# A nanobody interface on a SLAP domain-containing protein

The target is a SLAP domain-containing protein from Bacillaceae, and the sequence used here may represent just one of its domains.

Target sequence: MQQLQFEASWQKSLSAKDRDLIETIFNETRYSGDFPVVFSSIREAINYKKDLLITVLVHNFSSSPLTFENIRLVYLNGQDVLADYTFTLPALIIPPYTSMPWTLIFPEGSYTAATSPLKGRLEIHD

The site spans a helical region near the N terminus, neighbouring strands and their connecting loops. The binder is a nanobody of 122 residues.

Starting design: QVQLQESGGGLVQAGGSLRLSCAASGTTLSSNDVGWYRQAPGKERELVAGILVLIYKEYADSVKGRFTISRDNAKNTVYLQMNSLKPEDTAVYYCAVAVTGRWRRPDDYDYWGQGTQVTVSS

Structure prediction before any mutation:
């Protein structure tokens, strides 16, 4: 029932190896029933302008389309808040029962300069 | 052993175009952060273009709109298409790959190529 989809620019840019990686993460993900929107971490980097880039697979386990308008996202390592920012992403519309990859950009100042976490996780807060 | 080999440099007149290639062995470029940097005589090495976190592309302001970074998945090769070249683009161009995604190290790439000379005459 859950489907994996790619936004057009992702389909155009994504290598076969990276598509396989995302498909593997998708196929290993199970809906626990606790939260209708869940994130699976894929990759992180800090770009030359010192923004933190976090690539995730966004899972919409709900029956409603998921959009991001003034949505607070918090990146955590255990109980430690590593990044905190409110996003409006008009290009990201995720159909019901659909997972899509996306890169989130935390601008300089919205994250703590630290060593990359082993198992960082992204959550919607508030 | 990771090895990166740049090619495609040379002498070109202002307004011309070149395509640089970076072929990799010992790692895949498509799964890692990759970048093109350049260094002119007497200057510090500077970012030209990069592909980060699978698909995110970035460009230095001085080359935006003129240069394009791309990837050929079948050939394990990253390209830099350079159009509308100017004399100030003259430099040694380096390919770099980061196999460790440490987010506190934006300029710290693990492996670098030997470089290819680009010379733009006026």
């Amino acid at each position: 029932m859950q489907q994996l989809q790619f936004e057009a620019s992702w389909q155009k840019s994504l290598s076969a190896k990276d598509r396989d990686l995302i498909e593997t993460i998708f196929n290993e993900t199970r809906y626990s029933g606790d939260f209708p929107v869940v994130f699976s971490s894929i990759r992180e980097a800090i770009n030359y302008k010192k923004d933190l880039l976090i690539t995730v697979l966004v899972h919409n386990f709900s029956s409603s389309p998921l959009t991001f308008e003034n949505i607070r996202l918090v990146y955590l390592n255990g109980q430690d808040v590593l990044a905190d920012y409110t996003f409006t992403l008009p290009a990201l519309i995720i159909p019901p029962y659909t997972s899509m990859p996306w890169t989130l950009i935390f601008p300089e100042g919205s994250y703590t300069a630290a060593t990359s976490p082993l198992k960082g996780r992204l959550e919607i807060h508030d | 052993q990771v090895q990166l080999q740049e090619s495609g440099g040379g002498l070109v007149q202002a307004g011309g175009s070149l395509r640089l290639s970076c072929a990799a062995s010992g790692t895949t470029l498509s799964s890692n952060d990759v970048g093109w940097y350049r260094q002119a005589p007497g200057k510090e090495r500077e970012l030209v273009a990069g592909i980060l976190v699978l698909i995110y592309k970035e460009y230095a302001d001085s080359v935006k709109g003129r240069f394009t970074i791309s990837r050929d998945n079948a050939k394990n090769t990253v390209y830099l298409q350079m159009n509308s070249l100017k004399p100030e683009d003259t430099a040694v161009y380096y390919c770099a790959v980061a196999v460790t995604g440490r987010w506190r190290r934006p300029d710290d790439y693990d492996y670098w190529g030997q470089g290819t000379q680009v010379t733009v005459s006026s």

All structures and binding effects described here are computed, and none has been measured. Numbering runs sequentially along each chain, without an antibody scheme. Every swap is in the binder, and each trial is compared with the current lead, initially the starting design.

## CDR2 and its neighbouring loops

Trial 1 combines Ile55 to Pro with Gly101 to Val. Ile55 rests against target Trp10, Ser13 and Leu14, while Gly101 grazes target Glu44. In this binder, the pair sharply reduces predicted binding. No reliable pose emerges; proline may distort CDR2, although valine could also strain CDR3.

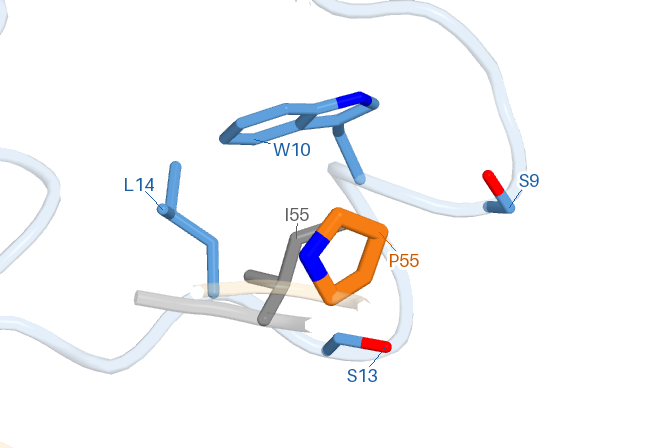
Ile55 to Pro beside target Trp10, Ser13 and Leu14, with the old side chain gray, the new one orange and target residues blue. Here and below, any dashes link polar atoms that lie close in one sampled model; a bond that most other predictions lack is treated as absent in the text.

Trial 2 pairs Ile55 to Pro with Ser31 to Gly, changing a serine that hydrogen-bonds to target Asp18 and, through backbone, to Arg43. The model indicates a much weaker interface. Placement is again uncertain, and suspicion falls on the shared proline, though it is never tested alone.

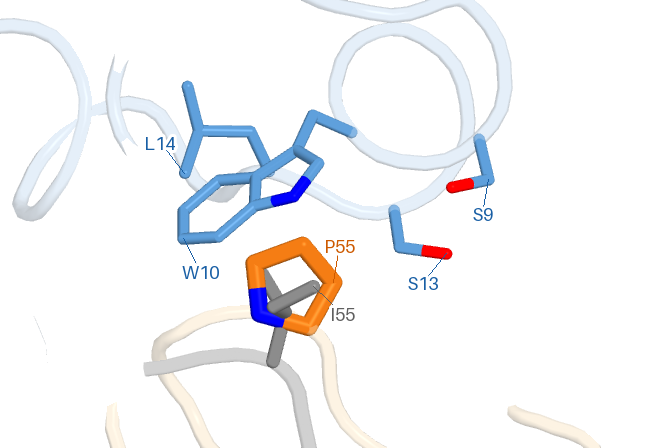
Ile55 to Pro near target Ser9, Trp10, Ser13 and Leu14.

Trial 3 makes Ser30 to Asp, Leu52 to Phe and Asp107 to Trp. Ser30 skims target Lys17 and Asp18, Leu52 contacts target Asn47 and Leu53, and Asp107 has no lasting partner. The prediction is a worse binder. Asp30 hydrogen-bonds to target Ser15 but brings negative charge near Asp18. Phe52 loses target Asn47, and binder Glu58 and Tyr59 release target Tyr48. Repulsion and a shifted CDR2 may both contribute.

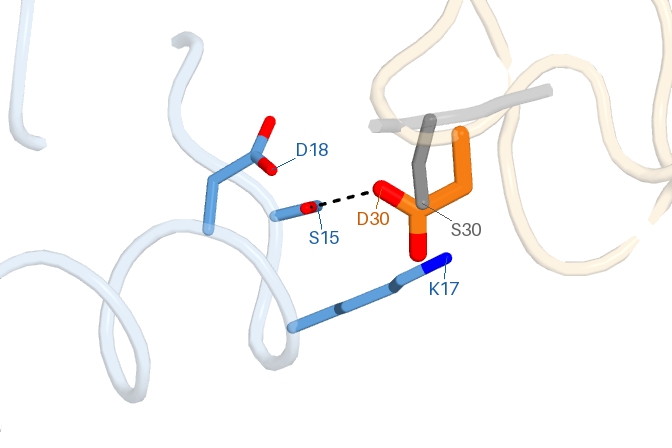
Ser30 to Asp beside target Ser15, Lys17 and Asp18.

Trial 4 joins Leu52 to Asn with Gly101 to Asn, at the contacts with target Asn47 and Leu53 and near Glu44. These swaps severely compromise predicted affinity. The complex cannot be placed with confidence, perhaps because a polar amide is a poor partner for the target's leucine.

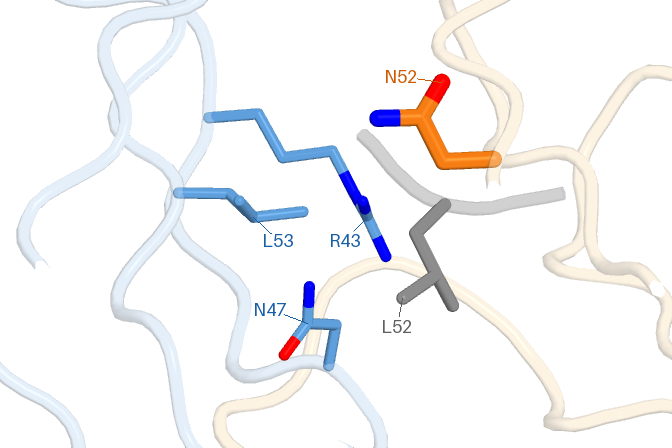
Leu52 to Asn near target Arg43, Asn47 and Leu53.

Trial 5 introduces Ser30 to Val, Ile55 to Tyr and Glu58 to Asn. The first two positions face the target's helical region; Glu58 lies against target Asn47 and Tyr48 and bonds to the latter's backbone. The computed effect is strongly unfavorable for binding. No dependable pose remains, but tyrosine could crowd the helix, and asparagine may fall short of the loop.

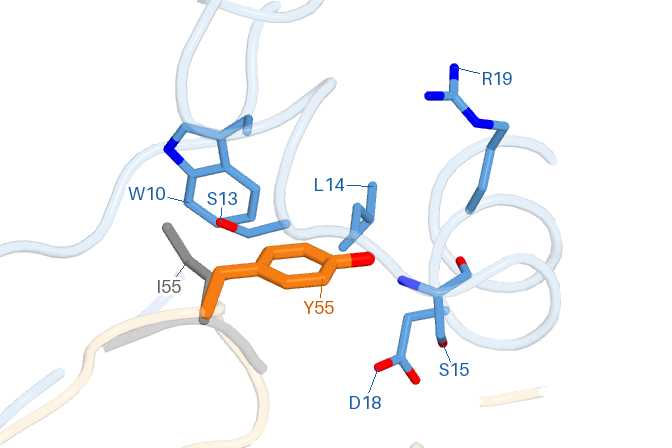
Ile55 to Tyr, laid onto the earlier design's pose, near target Trp10, Ser13, Leu14 and Asp18.

## The surface around target Leu53

Trial 6 comprises Ser31 to Asn, Leu52 to Phe and Tyr56 to Thr. Ser31 bonds to target Asp18 and Arg43, Leu52 touches target Leu53, and Tyr56 covers target Leu53 and Ile105. On this prediction, binding would be far weaker. The pose is unresolved, and since Phe52 allowed one in trial 3, the other swaps are probably involved.

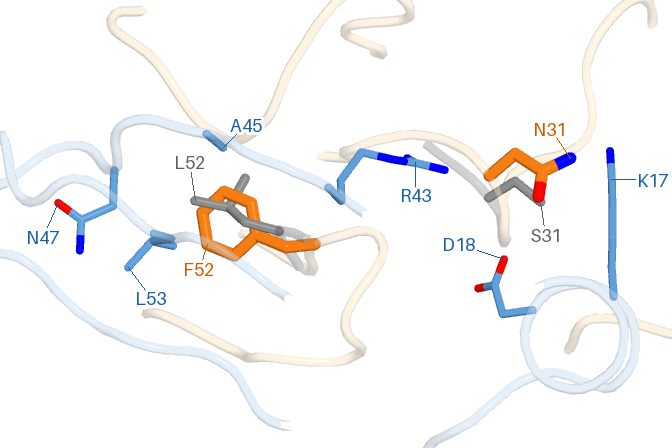
Ser31 to Asn and Leu52 to Phe, laid onto the earlier pose, near target Asp18, Arg43, Asn47 and Leu53.

Trial 7 couples Leu54 to Val with Tyr56 to Val. Leu54 sits among target Asp18, Ile22 and Arg43, and Tyr56 over the target's strands. Together the swaps greatly reduce predicted binding. No convincing complex forms, plausibly because valine is too short to fill either space.

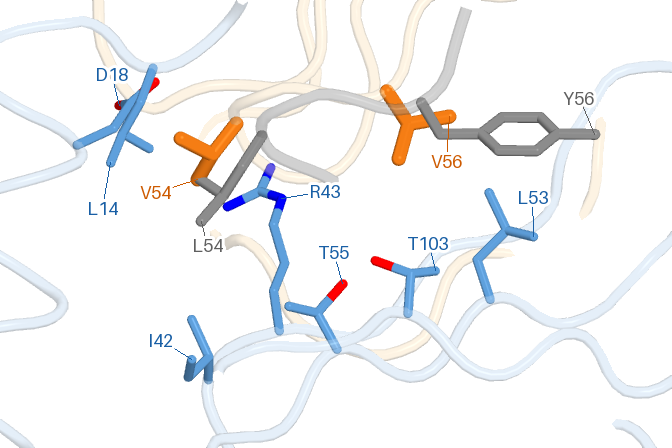
Leu54 to Val and Tyr56 to Val near target Asp18, Arg43, Leu53 and Thr55.

Trial 8 makes Val53 to Ser and Tyr56 to Leu. Both original residues touch target Leu53, and Val53 also meets target Arg43, Glu44 and Ala45, with a backbone bond to Thr55. The modelled interface weakens drastically. It has no trustworthy geometry, though losing nonpolar cover over the strands is a reasonable explanation.

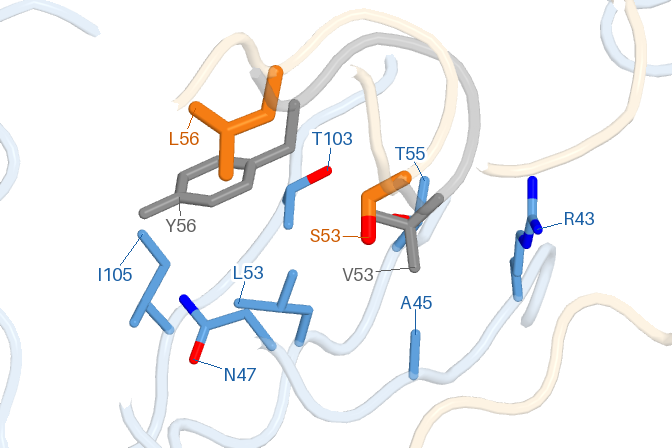
Val53 to Ser and Tyr56 to Leu near target Ala45, Leu53, Thr55 and Ile105.

Trial 9 combines Ser31 to Asn, Leu52 to Lys and Arg104 to Lys. The first two alter the contacts with target Asp18 and Leu53, while Arg104 only brushes target Ile46 and Ala113 to Thr115. The result is a much worse predicted binder. Its position is uncertain, and a charge against target Leu53 is one possible cost.

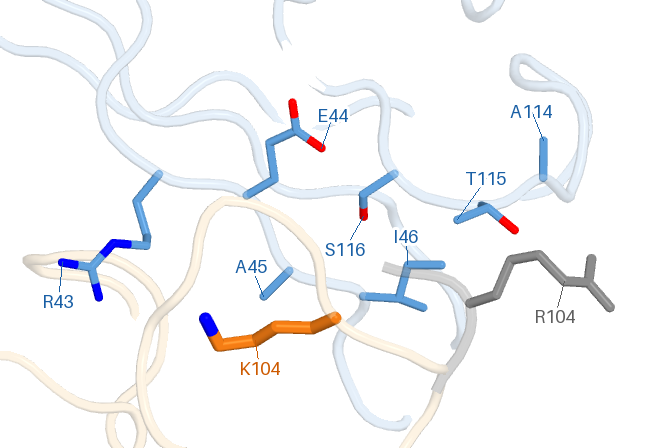
Arg104 to Lys, laid onto the earlier pose, near target Glu44, Ile46, Ala114 and Thr115.

## The strand and loop around target Ile46

Trial 10 pairs Ala98 to Asp with Trp103 to Met. Ala98 makes no persistent contact, whereas Trp103 lies against target Ile46, Leu52, Leu82, Ser116 and Pro117. The pair boosts predicted affinity, and both swaps enter the current lead. Met103 contacts target Ala45 and forms a backbone-to-backbone hydrogen bond with Ile46, suggesting that a slimmer side chain lets CDR3 approach the strand. Binder Leu54 gains target Trp10, and binder Glu58 bonds to target Asn47. Asp98 stays out of contact, but may act indirectly.

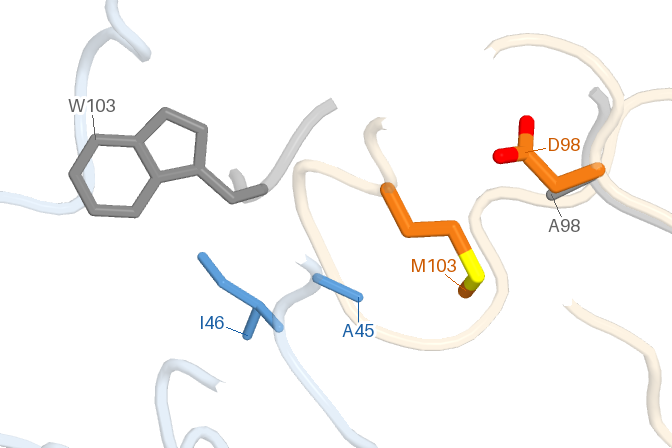
Trp103 to Met and Ala98 to Asp, with the old binder laid onto the new pose, and target Ala45 and Ile46.

Trial 11 makes Val53 to Asn, Asp98 to Ala and Met103 to Val. Val53 and Met103 both touch target Ala45, and Asp98 has no regular partner. The computed effect is unfavorable. Asn53 hydrogen-bonds to target Leu53 and Thr55, and Val103 keeps the Ile46 bond, but neither covers Ala45. Binder Leu54 also exchanges target Trp10 and Ile22 for Leu14. The polar bonds apparently do not repay the lost packing.

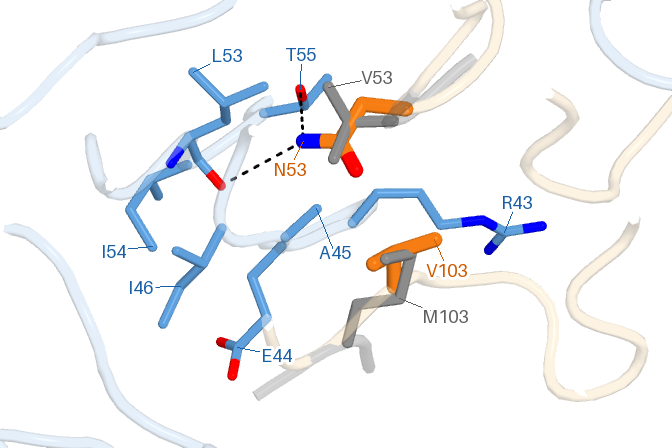
Val53 to Asn and Met103 to Val near target Ala45, Ile46, Leu53 and Thr55.

Trial 12 introduces Val53 to Ala, Leu54 to Arg and Tyr56 to Phe. Val53 and Tyr56 flank target Leu53, while Leu54 meets target Trp10, Asp18, Ile22 and Arg43. Predicted binding would be far weaker. No secure pose results; alanine may leave a gap, and arginine brings charge into a partly nonpolar pocket beside target Arg43.

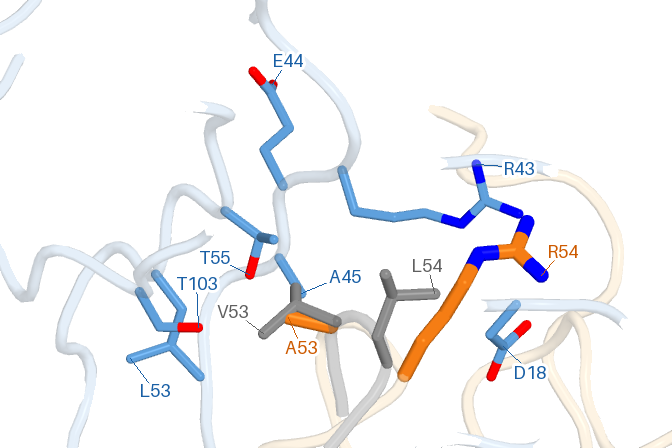
Leu54 to Arg and Val53 to Ala, laid onto the earlier pose, near target Asp18, Arg43, Ala45 and Leu53.

Trial 13 makes Glu58 to Gly, Tyr59 to Phe and Pro106 to Thr. Glu58 bonds to target Asn47, Tyr59 has a backbone bond with target Tyr48, and Pro106 rests on target Ile46 to Tyr48. The combination heavily reduces predicted binding. The pose becomes unreliable, possibly because both CDR2 and CDR3 loosen their hold on this loop.

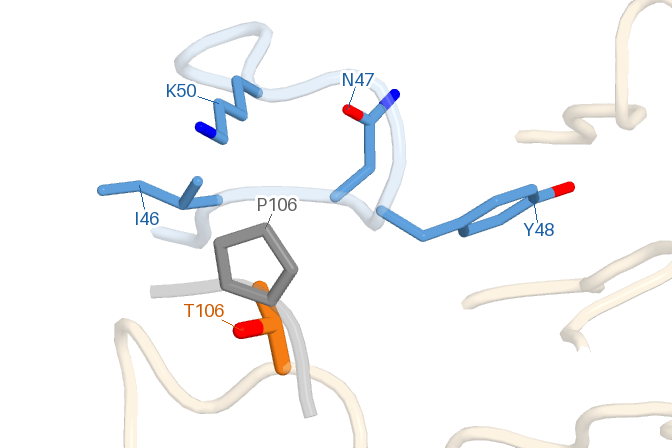
Pro106 to Thr beside target Ile46, Asn47, Tyr48 and Lys50.

## The helical pocket and the CDR3 flank

Trial 14 joins Leu54 to Phe with Ile55 to Thr. Leu54 occupies the pocket by target Ile22, Ile55 covers target Ser13 and Leu14, and both touch target Trp10. The model indicates a weaker interface. Phe54 reaches target Leu14, Leu21, Ile42 and Thr55 but loses Ile22, while Thr55 in the binder loses target Leu14. Binder Asp33 gains a salt bridge to target Arg43, yet binder Val53 loses its backbone bond. The rigid ring may displace the loop.

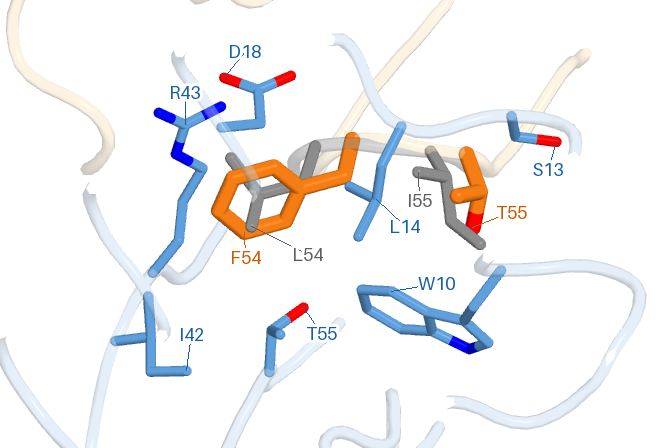
Leu54 to Phe and Ile55 to Thr near target Trp10, Leu14, Ile42 and Arg43.

Trial 15 makes Met103 to Trp and Pro106 to Ala, at the contacts with target Ala45 to Tyr48. The prediction is a worse binder. Trp103 touches target Glu44, Ile46, Leu52 and Tyr111 but lacks the backbone bond, and Ala106 falls out of contact. This fits a preference for close approach to the strand, without separating the two swaps.

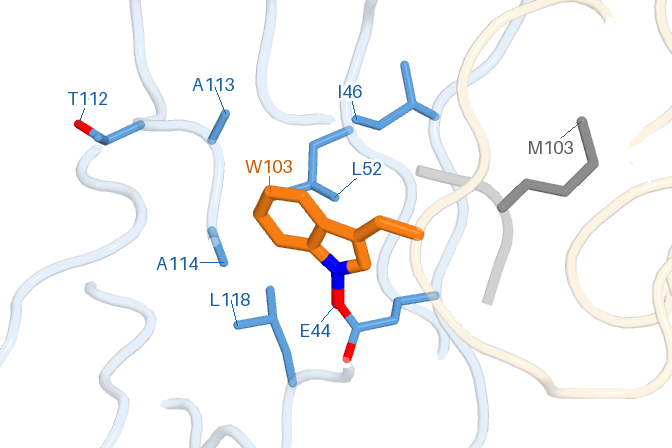
Met103 to Trp near target Glu44, Ile46 and Leu52.

Trial 16 combines Leu54 to Met, Tyr59 to Phe and Arg102 to Asn. Leu54 fills the pocket, Tyr59 bonds to target Tyr48, and Arg102 forms a salt bridge with target Glu44 and a bond to the Leu118 backbone. These swaps raise predicted affinity, and all are retained. Met54 keeps leucine's partners and adds target Leu14 and Ile42. Phe59 disengages and Asn102 barely reaches the target, although binder Arg104 pairs with target Glu44 in this design. Methionine's flexible reach is a plausible, unisolated cause.

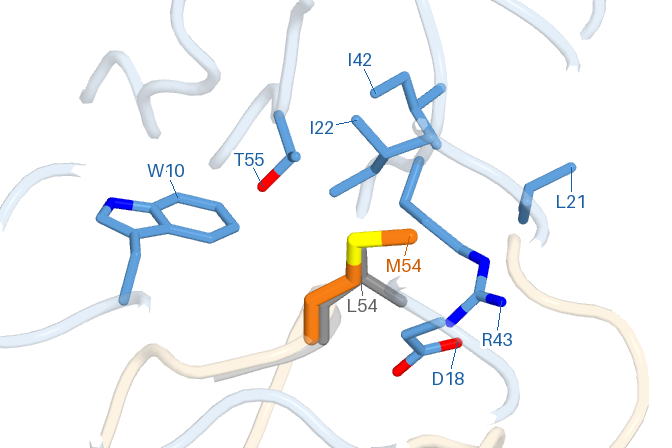
Leu54 to Met among target Trp10, Asp18, Ile22, Ile42 and Arg43.

## What the target favors

The best design comes from trial 16 and carries Met54, Phe59, Asp98, Asn102 and Met103. It has a confidently modelled interface and is predicted to bind far better than the start.

Final design: QVQLQESGGGLVQAGGSLRLSCAASGTTLSSNDVGWYRQAPGKERELVAGILVMIYKEFADSVKGRFTISRDNAKNTVYLQMNSLKPEDTAVYYCAVDVTGNMRRPDDYDYWGQGTQVTVSS

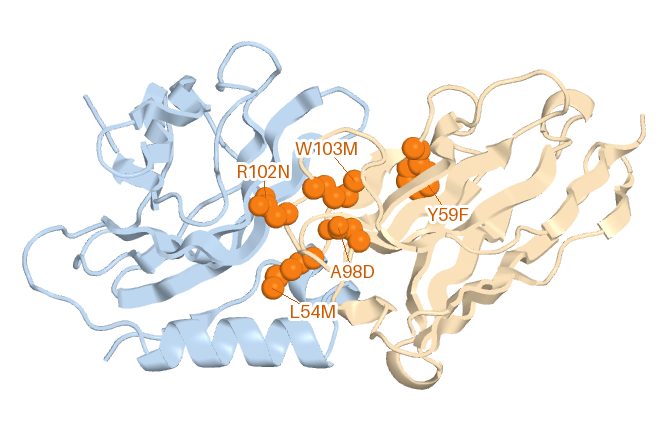
The final complex, with the target pale blue, the binder pale orange and side chains that differ from the start as orange spheres.

Because every trial changes several residues, individual preferences remain inferences. The predictions favor a largely nonpolar CDR2: binder Leu52, Val53 and Tyr56 around target Leu53, flexible Met54 in the pocket lined by target Trp10, Leu14, Ile22 and Ile42, and binder Ile55 against the helix. In CDR3 they favor slim Met103, bonded through its backbone to target Ile46, and Pro106 against the adjoining loop. Binder Ser31 and Glu58 supply hydrogen bonds at the edges.

The predictions discourage smaller or charged replacements at binder positions 52 to 56, proline at 55, and added aromatic bulk at 52, 54, 55 or 103. Acidic residues near target Asp18 also appear best avoided.